Designing a minibinder against the protease Prp

The target is the ribosomal processing cysteine protease Prp from Clostridiaceae, possibly just one domain of it. Its site is a mostly helical surface, with nonpolar side chains along the middle and polar ones around them.

Target sequence: MINIVFTKKHNCFVSFNINGHAGFSEEGYDVVCSAVSALAYTFANGITEIVGANAEISICDGFLSLDLKNEAVSNIEKCQILMKTMLSGMQNMEINYGDYIKVEIEEVQ

Starting binder sequence: SSARRERLRRELIAVIRAMARAAEEAQRALRESKDDPERRARIRRFLERLAEALEDLGRAHPDVSDETRELLEDIRRILRAN

Backbone model:
Amino acid sequence: MINIVFTKKHNCFVSFNINGHAGFSEEGYDVVCSAVSALAYTFANGITEIVGANAEISICDGFLSLDLKNEAVSNIEKCQILMKTMLSGMQNMEINYGDYIKVEIEEVQ
Amino acid sequence: SSARRERLRRELIAVIRAMARAAEEAQRALRESKDDPERRARIRRFLERLAEALEDLGRAHPDVSDETRELLEDIRRILRAN
């Protein structure tokens, strides 16, 4: 199962974490993996290269995270279109593939 | 089954549409950064990486090759104009 968690602080998305592996299936495994990877890398790269945000990114075995905790509020706000677009894409996938993908929104403070 | 394959195809099309929105944000940022060559270079590199990702997606999933090609043409148009 792939677990995707977006963190919301003061009504703004400030981080996301993608952790785990989709179960193997011949009919759907490559599509689910391709879709999650395309969204994750496209929008992480968009945040760092389009907005130019100072994002803390961690990539390791079955794990991708992006965190704006040290970024200015104005740049966090400029990231919201990209954050919301990525979230919407992940939520849409969860509708049909909830056995392989779980999307959560955590609110802090 | 053909119903499951069609659902998977629709999910990839939705992902390609999300990638198109990222390209639109990149294009907007290029219009706003005309006097900032370093920022323009970063945004152009993003578009080049996006184009490579679309090429890979279309090769891995021929059912969406028309959709990936359409967005690739749009990205190449943006790069030529900027």

The binder has 82 residues and meets the target mainly through its first two helices. Every structure and binding effect described here is computed, and none is measured. Each design makes one swap in the running best, initially the starting binder, and is compared with it.

The first design changes binder Ala22 to Phe. This alanine, in helix 1, rests against target Phe43. The swap is predicted to be very detrimental to binding and is dropped. The model cannot place the binder reliably, so there are no new contacts to read. Probably the helix lies too close to the target here to admit a ring.

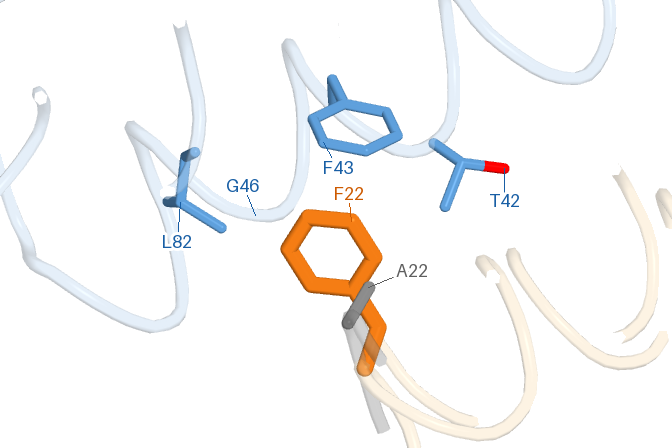
Binder Ala22 to Phe near target Thr42, Phe43, Gly46 and Leu82, with the old side chain gray, the new one orange and target residues blue. In every panel, a dashed line is a polar contact in that particular model; the discussion ignores those that don't recur across predictions.

Next, binder Asp74 goes to Ala in helix 3, where the aspartate has no lasting contact with the target. With this swap, the binder is expected to track the running best closely, and it is not kept. Alanine makes no contact either, which suggests that the position lies outside the interface.

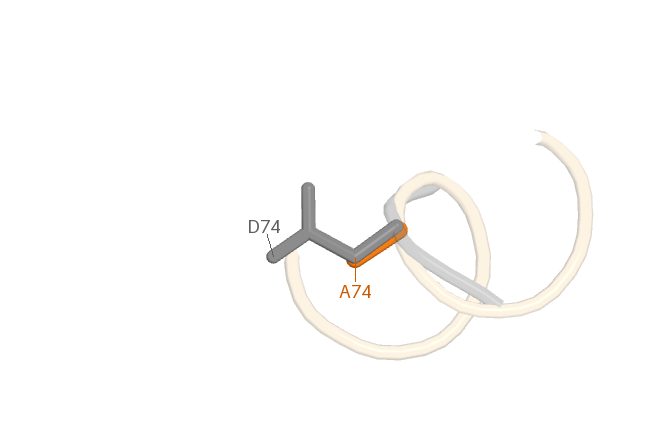
Binder Asp74 to Ala, with no target residue near enough to draw.

Binder His61 to Gln alters a loop residue that lies against target Asp30, Val31 and Ser34 and hydrogen bonds to that serine. The result is a predicted loss of affinity, so histidine stays. Glutamine only grazes target Val31, and binder Arg4 loses its packing against target Glu27. The ring seems to supply both a flat surface and a well-placed polar atom, which a flexible amide does not reproduce.

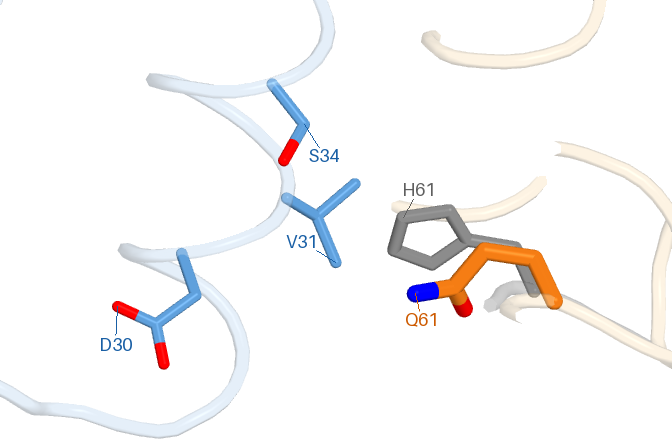
Binder His61 to Gln beside target Asp30, Val31 and Ser34.

In helix 2, binder Arg49 goes to Lys. The arginine just brushes target Asn45 and Glu49. Modelled binding is flat against the running best, which stands. Lysine keeps the positive charge and a faint touch on target Asn45, so there is probably little to gain or lose.

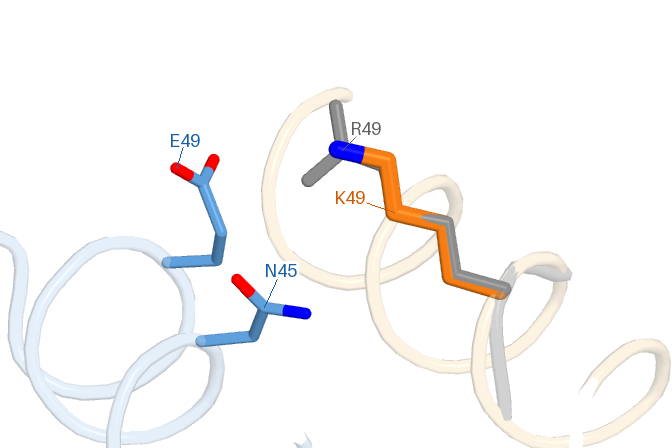
Binder Arg49 to Lys near target Asn45 and Glu49.

Binder Phe46 to Met replaces a helix 2 ring that lies across target Thr42, Asn45, Gly46, Glu49 and Ile50. This swap is predicted to be severely harmful to binding and is discarded. No trustworthy bound arrangement emerges. A glycine leaves a shallow hollow on a helix, and a flat, rigid ring plausibly covers target Gly46 better than a flexible chain can.

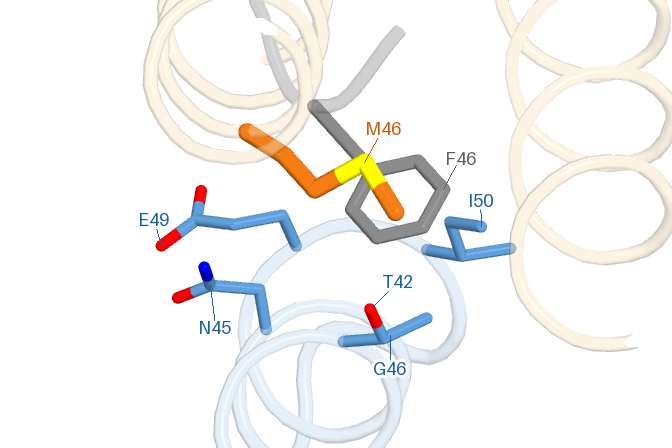
Binder Phe46 to Met among target Thr42, Asn45, Gly46, Glu49 and Ile50.

Back in helix 1, binder Leu8 goes to Phe. The leucine touches target Gly28, Val31 and Tyr97. With phenylalanine included, the binder is predicted to outbind the running best and takes its place. The ring keeps the same partners, and a backbone hydrogen bond to target Tyr97 appears. A broader, aromatic side chain likely fills the space between the glycine and the tyrosine more completely.

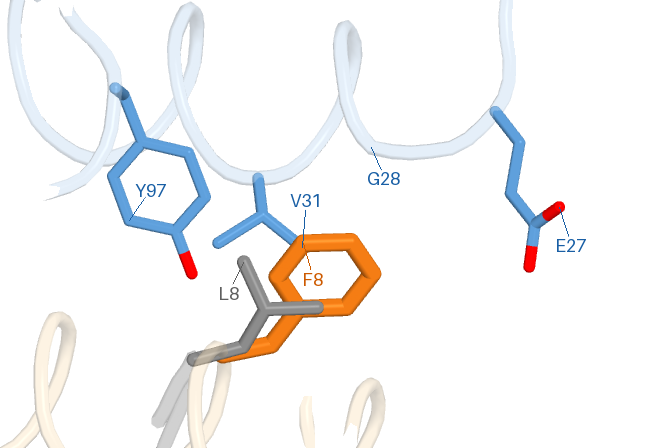
Binder Leu8 to Phe with target Glu27, Gly28, Val31 and Tyr97.

With Phe8 carried forward, binder Glu11 goes to Val, one helical turn along. The glutamate leans on target Tyr97, and in the starting binder it also hydrogen bonds to target Asn92 and Asn96. The variant shows a large predicted loss of affinity and is set aside. Valine touches target Met93 and Tyr97, but the backbone hydrogen bond at binder Phe8 disappears, and binder Leu50 and His61 both lose contacts. A short nonpolar side chain may be a poor match for the nearby asparagines.

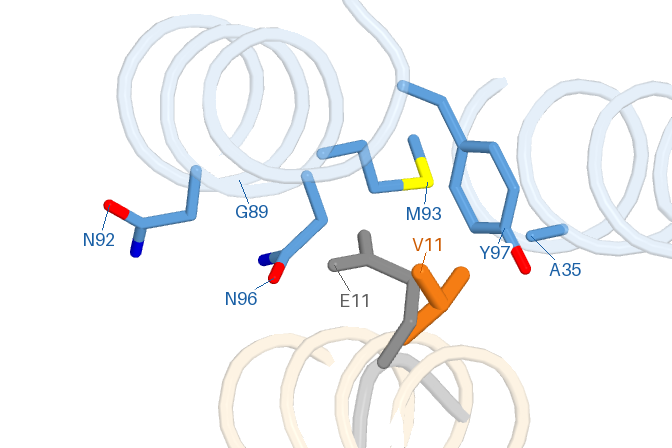
Binder Glu11 to Val, shown with target Ala35, Asn92, Met93, Asn96 and Tyr97.

Binder Glu11 to Met puts a longer side chain in place of the same glutamate against target Tyr97. Computed binding is far down, and glutamate stays. Methionine reaches target Val31, Val32, Ala35, Met93 and Tyr97, so wider contact does not guarantee a better design. The loss may instead reflect the missing carboxylate, although the glutamate's hydrogen bonds are not steady in this running best.

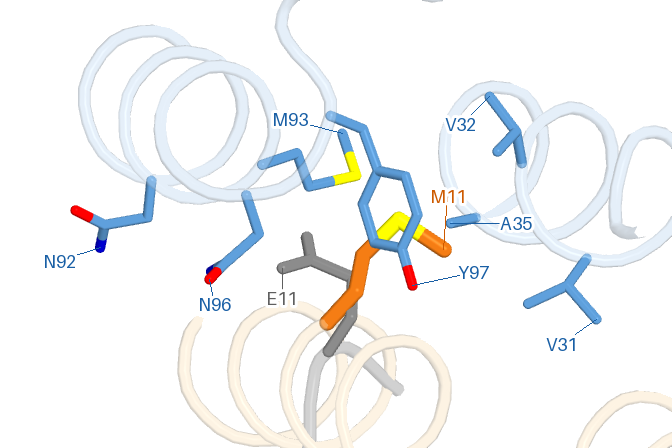
Binder Glu11 to Met, shown with target Val31, Val32, Ala35, Met93 and Tyr97.

Binder Glu11 to His offers target Tyr97 a polar ring instead of the acid. This is predicted to be strongly detrimental and is not adopted. Histidine touches target Met93 and Tyr97, while binder Arg4 loses its salt bridge to target Glu27 and binder Phe8 its backbone hydrogen bond. Taken together, the swaps here suggest that polarity alone is not enough, and that glutamate's particular reach and charge matter.

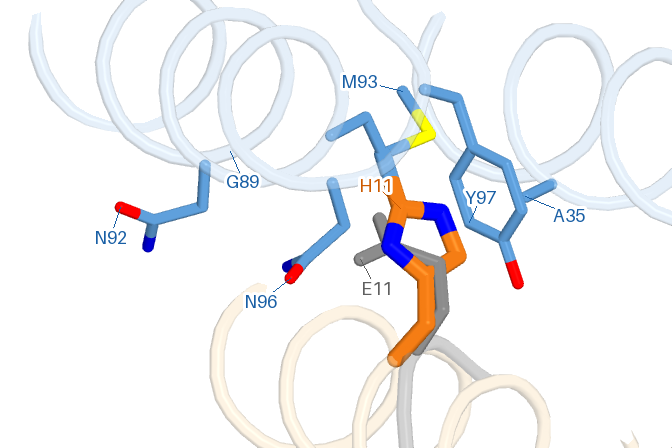
Binder Glu11 to His, shown with target Asn92, Met93, Asn96 and Tyr97.

In helix 2, binder Ala53 goes to Ile. The alanine makes no consistent contact with the target. Carrying this swap, the binder is expected to outperform the running best, and it becomes the new one. Isoleucine settles against target Ala38 and Tyr41, apparently covering nonpolar surface that a methyl group cannot reach. The backbone hydrogen bond at binder Phe8 is lost, so that bond seems dispensable.

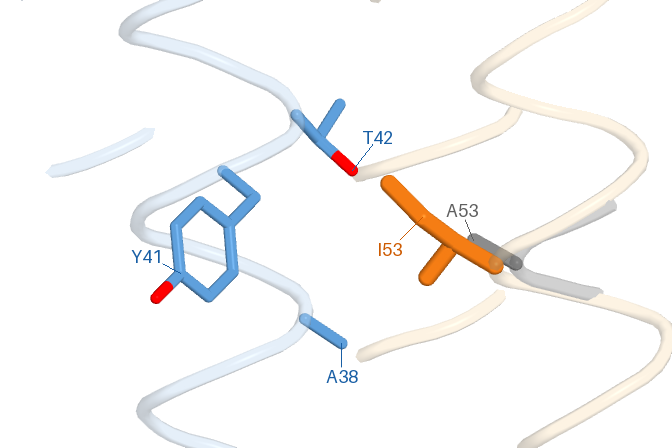
Binder Ala53 to Ile beside target Ala38, Tyr41 and Thr42.

With Phe8 and Ile53 both in place, binder Val15 goes to Ala. The valine, in helix 1, sits against target Ala35 and Leu39. Predicted affinity falls steeply, so valine remains. Alanine keeps both partners, and binder Leu12, Met19 and Leu57 even pick up contacts, so the list of partners does not explain the result. Removing two methyl groups may leave the middle of the interface loosely filled.

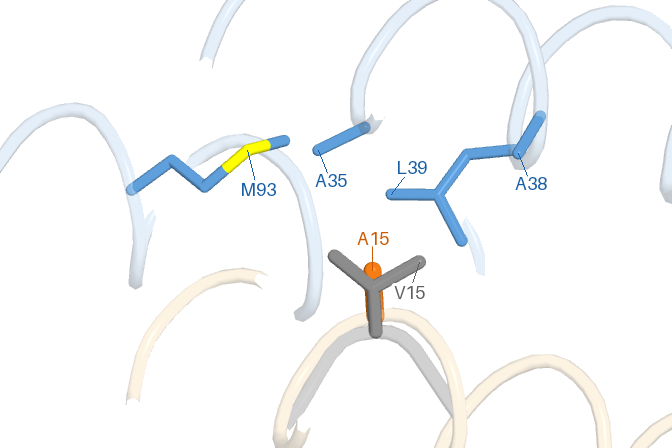
Binder Val15 to Ala with target Ala35, Ala38, Leu39 and Met93.

Binder Arg49 to Lys now returns in this newer background, where the arginine still only skims target Asn45 and Glu49. Modelled binding is level with the running best, and arginine is retained. This time lysine forms a salt bridge with target Glu49. Such a pair at the rim may earn little, because water already satisfies both charges.

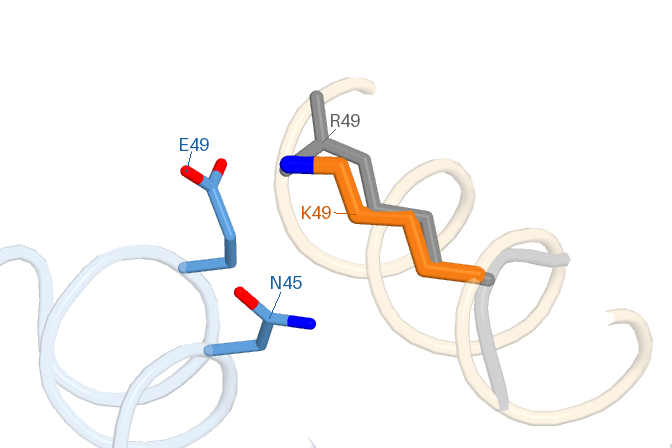
Binder Arg49 to Lys, again near target Asn45 and Glu49.

Binder Glu25 to Ile changes a helix 1 residue that lies against target Ile81 and Leu82. The swap is predicted to be neutral for binding and is not carried forward. Isoleucine keeps those neighbors and adds target Ile50. Perhaps the carbon stem of glutamate already covers the useful part of this nonpolar patch.

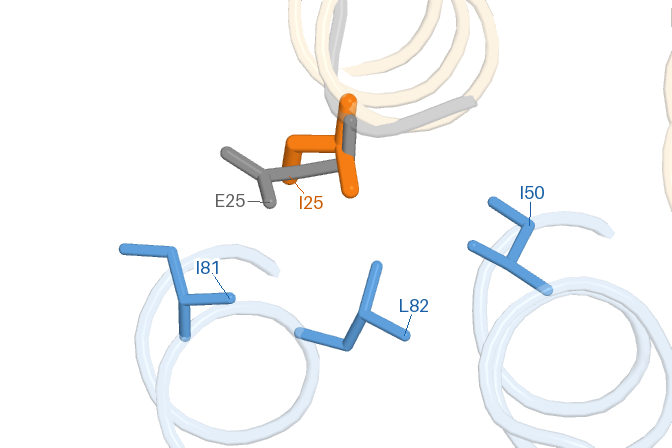
Binder Glu25 to Ile with target Ile50, Ile81 and Leu82.

Binder Arg10 to Gln removes a charge from helix 1, at a residue with no persistent target partner. With it, the binder is expected to stay about even with the running best, which is unchanged. Glutamine also stays clear of the target, though binder Glu11 gains a contact with target Met93. The position probably faces solvent.

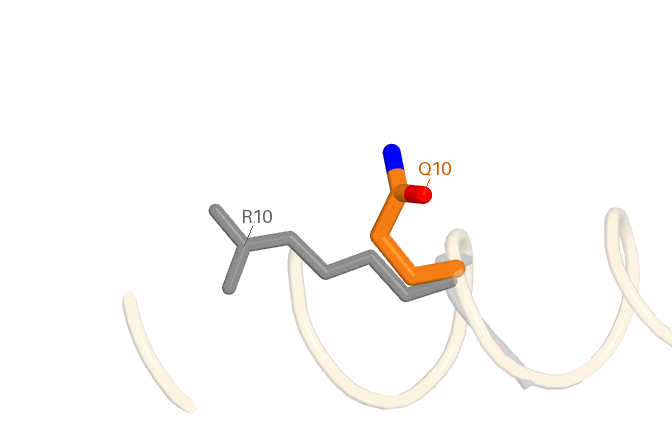
Binder Arg10 to Gln, with no target residue within drawing range.

Binder Phe46 to Trp enlarges the ring that spans target Thr42, Asn45, Gly46, Glu49 and Ile50. A large loss of affinity is predicted, and the swap is rejected. Tryptophan keeps all these partners and hydrogen bonds to the backbone of target Thr42. However, binder Arg45 loses a salt bridge to target Glu49, and binder Arg4 its packing against target Glu27. The bigger ring may push the binder slightly out of position.

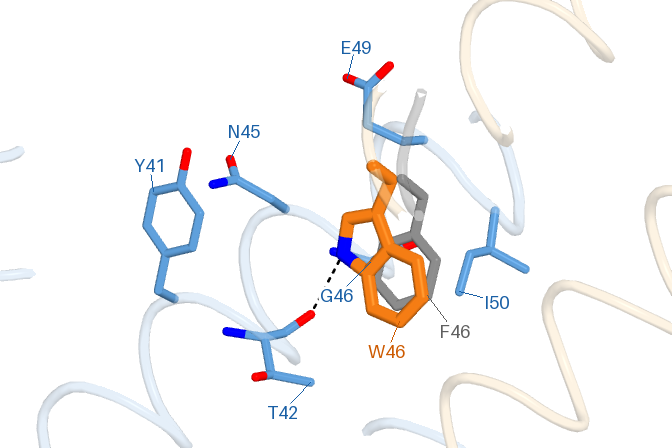
Binder Phe46 to Trp among target Tyr41, Thr42, Asn45, Gly46, Glu49 and Ile50.

Binder Ala22 to Leu revisits the small residue against target Phe43. Computed binding is sharply down, so alanine stays. Leucine touches target Thr42, Phe43 and Leu82, but binder Arg21 leaves target Thr85, binder Glu25 leaves target Ile81, and binder Glu11 loses a hydrogen bond to target Asn96. As with phenylalanine here, the added bulk probably props helix 1 away from the surface.

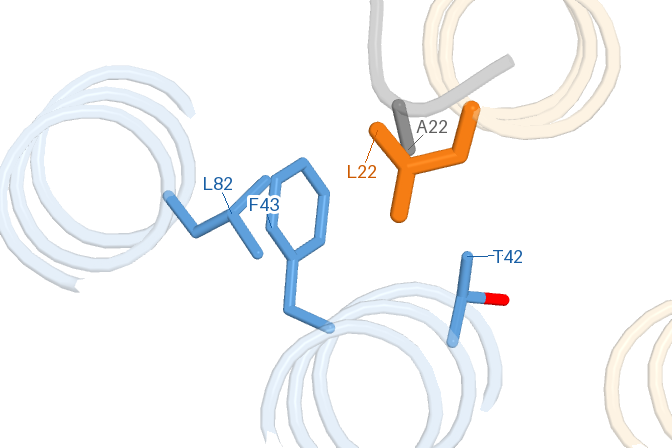
Binder Ala22 to Leu beside target Thr42, Phe43 and Leu82.

Binder Phe46 to Ala removes the ring lying over target Gly46 and its neighbors. This is predicted to be highly detrimental to binding and is dropped. Only a backbone hydrogen bond to target Asn45 is seen at the position. Binder Arg49 now engages that asparagine too, while binder Arg45 loses its salt bridge. Since smaller, more flexible and larger replacements all fare badly, the patch appears to fit phenylalanine closely.

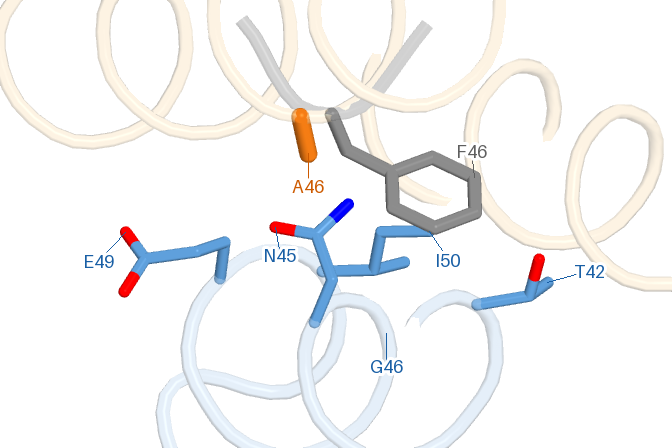
Binder Phe46 to Ala with target Thr42, Asn45, Gly46, Glu49 and Ile50.

The best design overall carries Leu8 to Phe and Ala53 to Ile. It is predicted to bind far better than the starting binder, and its interface is modelled with confidence.

Final binder sequence: SSARRERFRRELIAVIRAMARAAEEAQRALRESKDDPERRARIRRFLERLAEILEDLGRAHPDVSDETRELLEDIRRILRAN

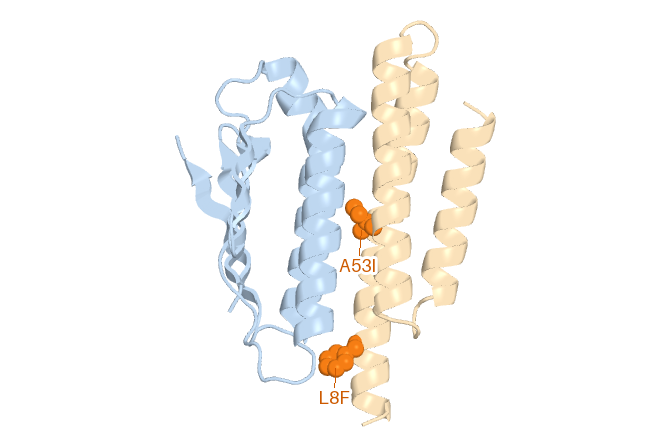
The whole final complex, with the target pale blue, the binder pale orange and the changed side chains, binder Phe8 and Ile53, as orange spheres.

For this target, the predictions favor nonpolar side chains sized to each spot. On helix 1, they favor binder Phe8 between target Gly28, Val31 and Tyr97, binder Val15 against target Ala35 and Leu39, and a small binder Ala22 facing target Phe43. On helix 2, they favor binder Phe46 over target Gly46 and binder Ile53 against target Ala38 and Tyr41. The preferred polar residues are binder Glu11, beside target Asn96 and Tyr97, and binder His61, hydrogen bonded to target Ser34. Binder Arg4 and Arg45 pair with target Glu27 and Glu49, though neither is tested directly.

Binder positions 10, 25, 49 and 74 tolerate the swaps tried, with no predicted benefit. The predictions argue against adding bulk at binder position 22, shrinking position 15, or replacing Glu11, Phe46 or His61, even when the new side chain touches more of the target.